Substitutions in a nanobody against a CZB domain-containing protein

The target is a CZB domain-containing protein from Polyangiaceae bacterium: MKVDDAIAAHSKWKQRLKAYVDGSSKEKLSCDVVGKDDQCDLGRWLHSNDAKKLGAKAAELIPAHAEFHRCAADIVRCADHGKKAEAESKLAMGKDFSVVSAKVVTMLSALRAIMP

The starting nanobody, numbered sequentially rather than by an antibody scheme: QVQLVESGGGLVQAGGSLTLSCVASGRGFSIPEMGWFRQAPGKEREFVAAIDVKSRTTNYADSVKGRFTISRDDAKNTVYLQMNSLKPEETAVYYCAAEVERRRKGPDIYYRYWGQGTQVTVSS

The two are predicted to dock like this:
């Protein structure tokens, strides 16, 4: 797993969710699938032996990444239940998803600095 | 890159009003969301208000709802924060924040940029 690919993948989620909520996306998202933090390349890598060798910086990313997926899933759930205004609010700056999304990207950038 | 320049801070008596403004400039990025955070001495930076460019949706911290209003001038790429009924505990450095995304093909990366901050002091 390359860190730059993980940064790119997770950085796309805010625009991806905005398009899903506003109906411009043709994508079909499932909150159950989106909420699983171990189904993406980053999540699988974080629990690998390679990640464990990098120590605390990789370990600290695990709970932030899990929270990222939980927040994303909640937004999908709101959108799917017709709560468009609530979903839009949850995507706003200062709300949980935006906070944890920025945190994950920042932590991935720091992790990149210590990887071979 | 994106630059954010705040203005409008100063000293005001409790119950008074101030208007902050923040001008964003930069090329090669879009700025889908702008907002304000504040940091009081000895405390962590906290969210105050934000506005989404496309949807015009506004969001406020519970502590400022009904007293603060965020607005935007699209033509000038400027965001304003009208602060009414100010309280002494709202003394802080107020920071403009922008979430930006790349306009070109490649990884879509959201960055948060910060201004240098403007001091707001609310006296008793």
């Amino acid at each position: 797993m390359k860190v730059d690919d993980a940064i790119a993948a997770h950085s796309k989620w805010k625009q991806r969710l905005k398009a899903y909520v506003d109906g411009s996306s043709k994508e079909k998202l499932s909150c159950d699938v989106v909420g699983k933090d171990d189904q993406c390349d980053l999540g699988r890598w974080l629990h690998s032996n390679d990640a464990k060798k990098l120590g605390a910086k990789a370990a600290e990313l695990i709970p932030a990444h899990a929270e990222f997926h939980r927040c994303a899933a909640d937004i999908v759930r709101c959108a799917d239940h017709g709560k468009k205004a609530e979903a839009e609010s949850k995507l706003a700056m200062g709300k949980d998803f935006s906070v944890v999304s920025a945190k994950v990207v920042t932590m991935l950038s720091a992790l990149r600095a210590i990887m071979p | 890159q994106v630059q954010l320049v705040e203005s409008g801070g100063g000293l005001v008596q409790a119950g008074g009003s101030l208007t902050l403004s923040c001008v964003a400039s930069g090329r090669g990025f879009s700025i889908p969301e702008m907002g304000w955070f504040r940091q009081a001495p000895g405390k962590e930076r906290e969210f105050v208000a934000a506005i989404d460019v496309k949807s015009r949706t506004t969001n406020y911290a519970d502590s400022v709802k009904g007293r603060f209003t965020i607005s935007r001038d699209d033509a000038k790429n400027t965001v304003y924060l009208q602060m009414n009924s100010l309280k002494p505990e709202e003394t802080a450095v107020y920071y403009c924040a922008a979430e930006v995304e790349r306009r070109r093909k490649g990884p879509d990366i959201y960055y948060r940029y910060w201004g240098q901050g403007t001091q707001v002091t609310v006296s008793s």

Every structure and binding outcome here comes from computation, and nothing has been measured.

What happens with A50Y, in the binder's CDR2?

Prediction: The mutant is inferior by the score to the starting design, which remains the reference. A methyl group gives way to a large aromatic ring, but neither design has a reliable position on the target, so contacts cannot explain the result.

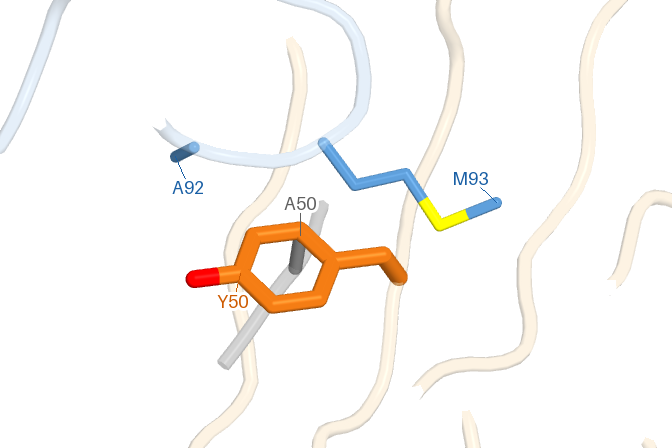
A50Y near target A92 and M93, with the old side chain in gray, the new one in orange and target residues in blue. Each close-up shows one of several predicted models, with close polar atoms joined by dashes; the description keeps to bonds found in a majority of the models.

How does E33D+K54L, spanning CDR1 and CDR2, compare?

Prediction: The calculation disfavors it. One substitution shortens an acidic side chain and the other replaces a positive charge with a hydrophobic group. The binding mode stays uncertain, and their effects cannot be separated.

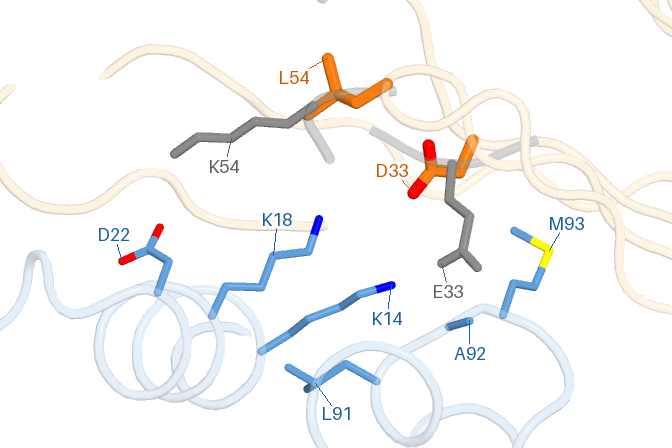
E33D+K54L with target K14, K18, D22 and L91 to M93.

What does E99I do in CDR3?

Prediction: Predicted affinity falls. Isoleucine removes a negative charge, so the glutamate may be useful, although there is no dependable model of this complex to show how.

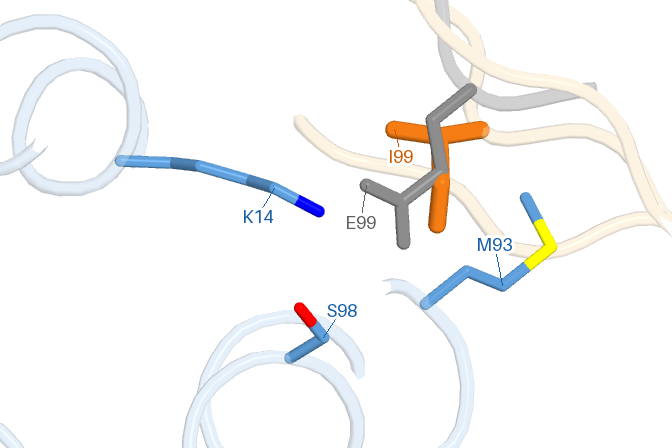
E99I with target K14, M93 and S98.

What about K54P+E99W?

Prediction: This is a poorer predicted binder than the reference. Proline restricts the CDR2 backbone and tryptophan puts bulk in place of the CDR3 acid, but the nanobody still settles on no clear site.

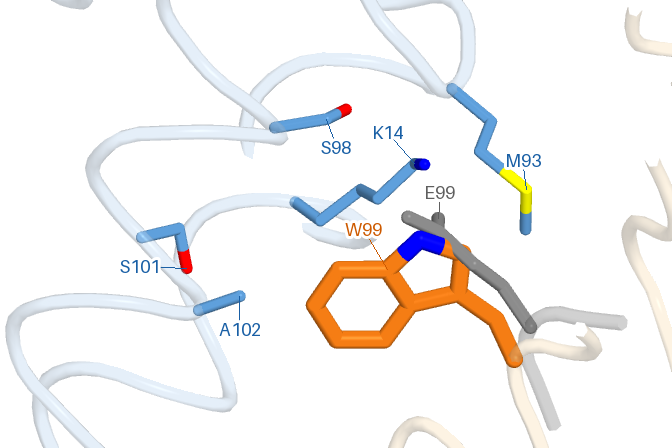
E99W with target K14, M93, S98, S101 and A102.

How does G35F+Y110D, in CDR1 and CDR3, fare?

Prediction: It is disfavored by the calculation. The binder gains a ring where it had no side chain and trades another ring for a carboxylate. Its placement is too uncertain to trace the loss to either.

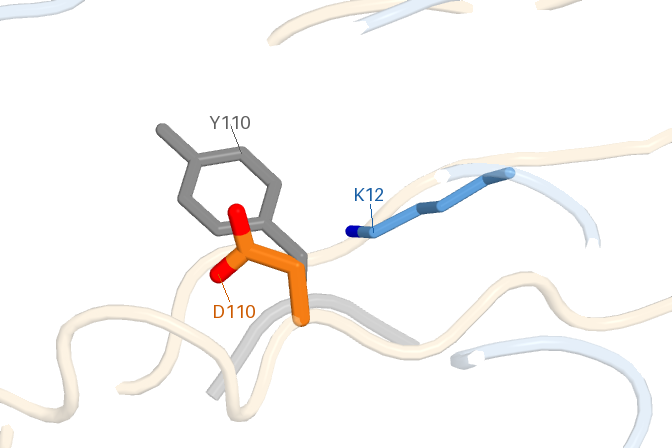
Y110D near target K12, with the reference superimposed on the mutant's pose.

What follows from N59W+E99Q, in CDR2 and CDR3?

Prediction: By the score the mutant is inferior, and the starting design is kept. Tryptophan enlarges position 59, while glutamine preserves the shape of glutamate without its charge. Again there are no trustworthy contacts to interpret, though every mutant lacking binder E99 has lost ground.

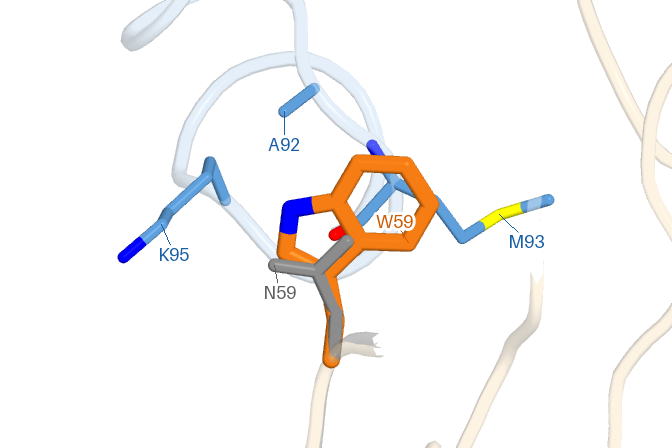
N59W near target A92, M93 and K95, with the reference superimposed on the mutant's pose.

What is the effect of I109G in CDR3?

Prediction: Predicted affinity rises sharply, and this mutant becomes the reference. The nanobody now takes a well-defined position, with its G109 just grazing S11, K12 and Q15 on a target helix.

Since glycine contributes so little contact itself, the gain probably comes from what it permits. Removing a branched side chain may let the loop lie close to the helix, or allow a backbone shape that isoleucine resists. In this model the neighboring binder residue, Y110, forms a backbone-to-backbone hydrogen bond with target S11, which requires such a close approach.

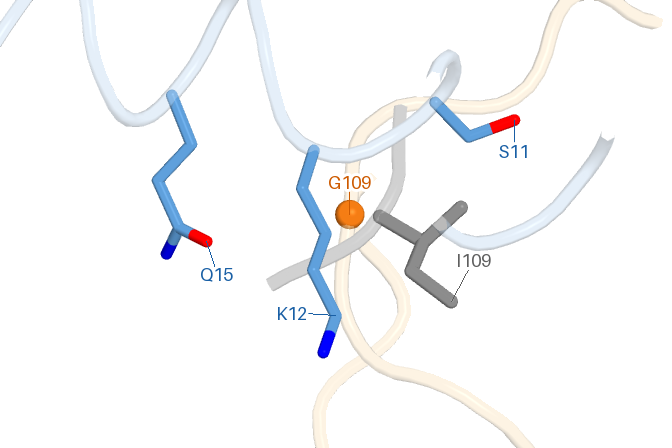
I109G with target S11, K12 and Q15, the earlier binder overlaid on the mutant's pose.

What comes of P107G+Y110I+Y111F, in the same loop?

Prediction: The modelled interface improves, and all three substitutions are carried forward. Binder P107 rested against target A8, whereas the glycine only brushes target K12. Binder I110 keeps the backbone hydrogen bond to target S11 and the packing against K14 and Q15, but gives up the tyrosine's contact with K18. Binder F111 extends its reach from target S11 to I7 and V105, hydrophobic residues that plausibly suit a ring with no hydroxyl.

Elsewhere, binder D52 gains a salt bridge to target K18, and binder N59 and E99 come to rest against target A92 and K14, respectively. No one substitution can be given the credit.

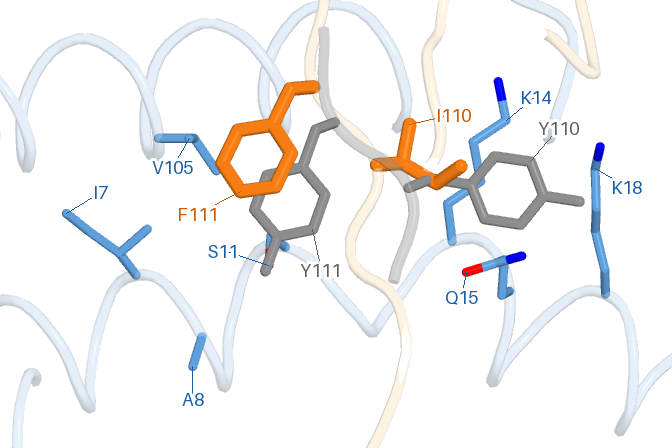
Y110I+Y111F with target I7, A8, S11, K14, Q15, K18 and V105.

How does the design respond to R104L+D108V, also in CDR3?

Prediction: The mutant is a better predicted binder and takes over as the reference. Binder R104 lay against target A8, and the leucine touches both A8 and K12. Binder D108 only skimmed target K12 and Q15, while the valine sits against Q15.

Uncharged side chains may fit better along the aliphatic parts of this helix, and removing arginine may ease repulsion from target K12. The gain comes despite the loss of binder D52's salt bridge to target K18, N59's packing with target A92 and E101's hydrogen bond to target Q15, so those contacts appear dispensable.

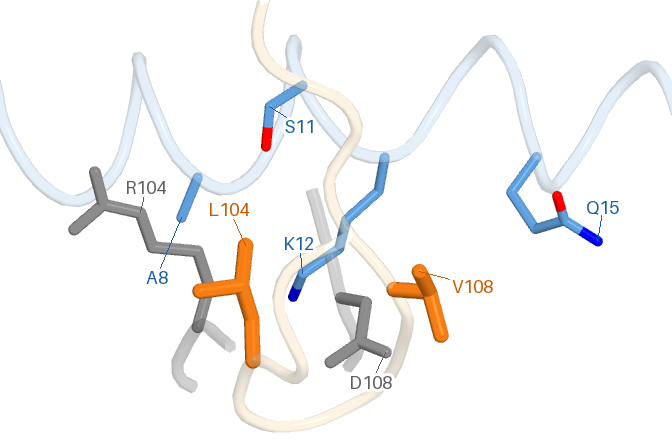
R104L+D108V with target A8, S11, K12 and Q15.

What does A50R+N59Y+G106S do?

Prediction: Predicted affinity falls steeply, and the nanobody can no longer be placed reliably. In the reference, binder A50 packs against target M93, while binder N59 and G106 lightly touch target A92 and K12, respectively. A long, charged arginine could crowd the methionine, which would agree with the result for A50Y, but the other substitutions may contribute too. None is kept.

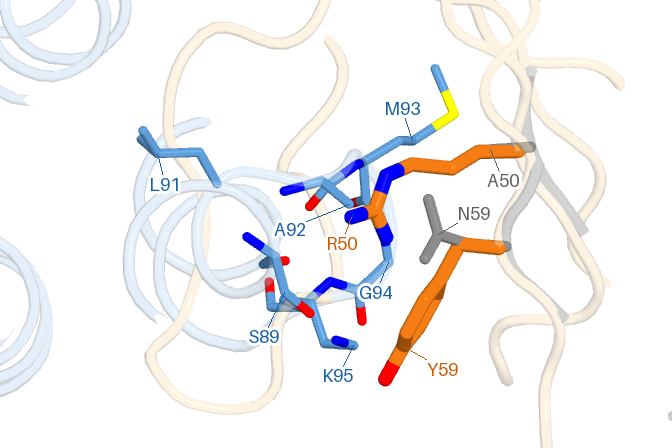
A50R+N59Y, overlaid on the reference pose, with target S89 and L91 to K95.

And A97V+R112F, toward the two ends of CDR3?

Prediction: The pair is inferior by the score. Valine at 97 contacts target M93, as alanine did. Binder R112 hydrogen-bonds to the backbone of target M93 and leans on A102, whereas phenylalanine packs with target M93, S98 and A102 but loses the bond.

Binder F47 gains packing with target M93 and binder N59 a hydrogen bond to its backbone, while binder F111 parts from target V105. The lost interactions may be worth more than the new ones, though an effect of the larger residue at 97 cannot be excluded.

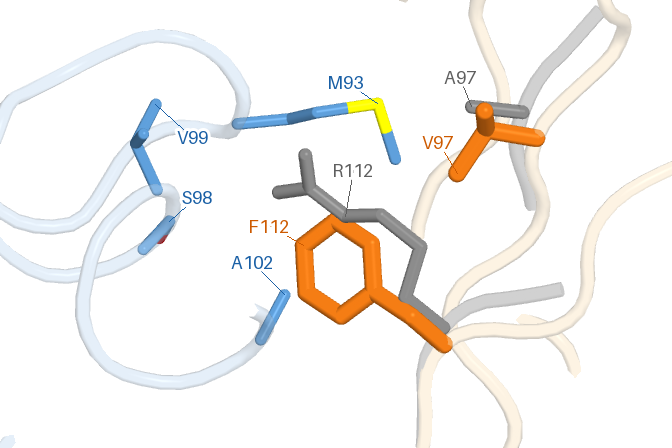
A97V+R112F with target M93, S98, V99 and A102.

What changes with L104Q?

Prediction: Predicted affinity is essentially unchanged, and the reference keeps its leucine. Glutamine lies against target A8 and K12 just as leucine does, suggesting that this position need not be strictly hydrophobic. The earlier gain from R104L+D108V may therefore owe more to removing arginine, or to the valine, than to leucine in particular.

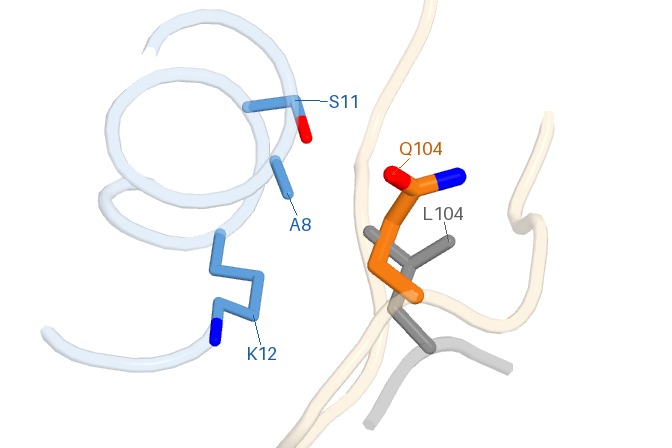
L104Q with target A8, S11 and K12.

How does G35D+F111T turn out?

Prediction: The calculation strongly disfavors it, and the defined binding mode is lost. In the reference, binder G35 is in faint contact with target M93, and binder F111 covers target I7, S11 and V105. Aspartate would put a charge beside the methionine, and threonine is probably too small to replace the ring. Either could account for the loss.

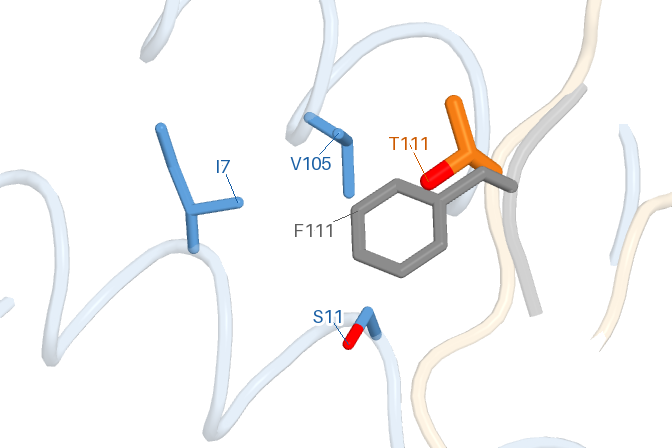
F111T, overlaid on the reference pose, with target I7, S11 and V105.

What is the result of M34Y+R112Y?

Prediction: The modelled interface deteriorates, so the reference stands. Binder position 34, in CDR1, hardly touches target M93 with either side chain. Tyrosine at 112 retains the contact with target A102 but not the hydrogen bond to the M93 backbone, and binder I110 loses its packing with target Q15.

New contacts form from binder E33 to target A92 and from binder F47 and N59 to target M93, without making up the difference. Both mutants that replace R112 lose the same bond, which suggests that it matters, though neither tests it alone.

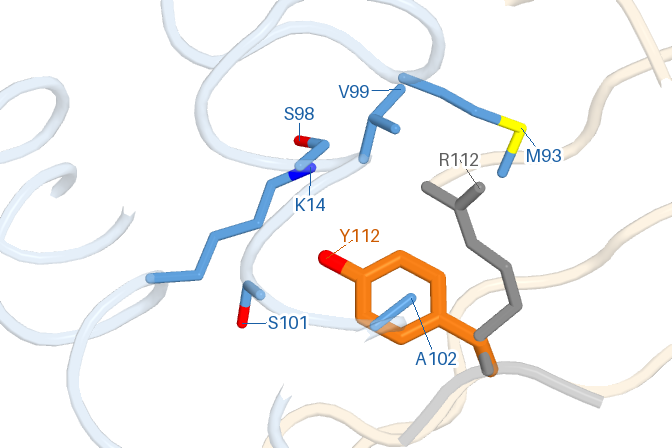
R112Y with target K14, M93, S98, V99, S101 and A102.

Where does G107R leave the design?

Prediction: It is a poorer predicted binder than the reference. The glycine made only glancing contact with target K12, and arginine brings a positive charge close to that lysine, making repulsion a likely cause. Nearby contacts rearrange as well. Binder L104 trades target K12 for I7, binder K105 loses its backbone hydrogen bond to target K12 and meets D4, and binder E101 regains its hydrogen bond to target Q15.

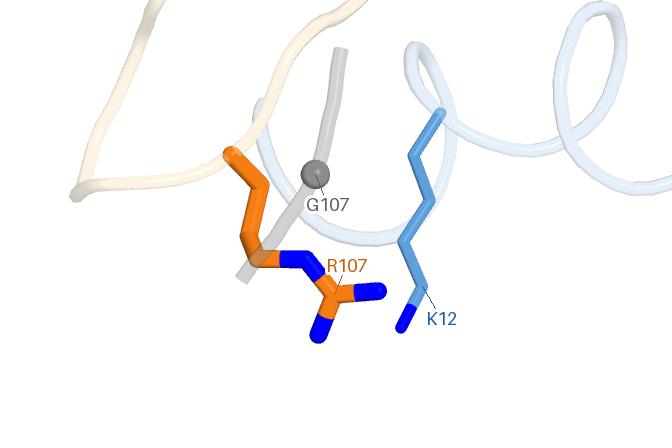
G107R beside target K12.

What does G35S do on its own?

Prediction: The mutant is far inferior by the score. The nanobody shifts on the target, and the serine makes no consistent contact where glycine grazed target M93. Binder E33 loses its hydrogen bond to that methionine's backbone, and binder F37 and A97 lose their packing against it. Binder F47, D52 and N59 contact it instead.

Glycine seems to leave a hollow for the methionine that even a small side chain disrupts. This fits the losses with phenylalanine and aspartate at 35, although those came with other substitutions.

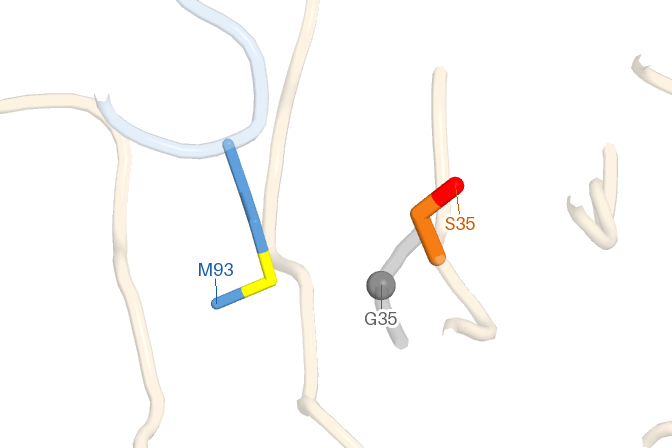
G35S beside target M93.

Which design is best overall?

The best predicted binder is the reference carrying R104L+P107G+D108V+I109G+Y110I+Y111F. It is far superior to the start by the score, and its interface is modelled with confidence.

Its sequence is: QVQLVESGGGLVQAGGSLTLSCVASGRGFSIPEMGWFRQAPGKEREFVAAIDVKSRTTNYADSVKGRFTISRDDAKNTVYLQMNSLKPEETAVYYCAAEVERRLKGGVGIFRYWGQGTQVTVSS

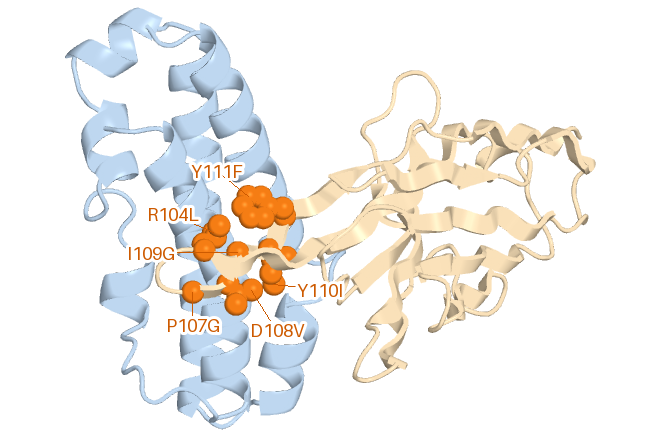
The whole final complex, with the target in pale blue, the binder in pale orange and side chains that differ from the start as orange spheres.

What does this target want from a binder?

The predictions favor a CDR3 that lies close along the target helix from I7 to Q15. Glycine at binder position 109 has the clearest support. Around it, and favored as groups, are glycine at 107, valine at 108 against target Q15, isoleucine at 110 with its backbone bonded to target S11, and phenylalanine at 111 against target I7 and V105. Leucine and glutamine serve about equally at 104.

They also favor a pocket for target M93, lined by binder F37 and the small A50 and A97, with G35 leaving room. Acidic side chains at binder 33 and 99 form salt bridges with target K14, while binder E33 and R112 hydrogen-bond to the target M93 backbone.

The calculations argue against adding a side chain at binder 35, placing a positive charge at 107 near target K12, or removing the acid at 99. Less directly, they disfavor bulk at 50, a small polar residue at 111 and an aromatic ring at 112. Extra contacts elsewhere are not predicted to compensate for disturbing the fit around target M93.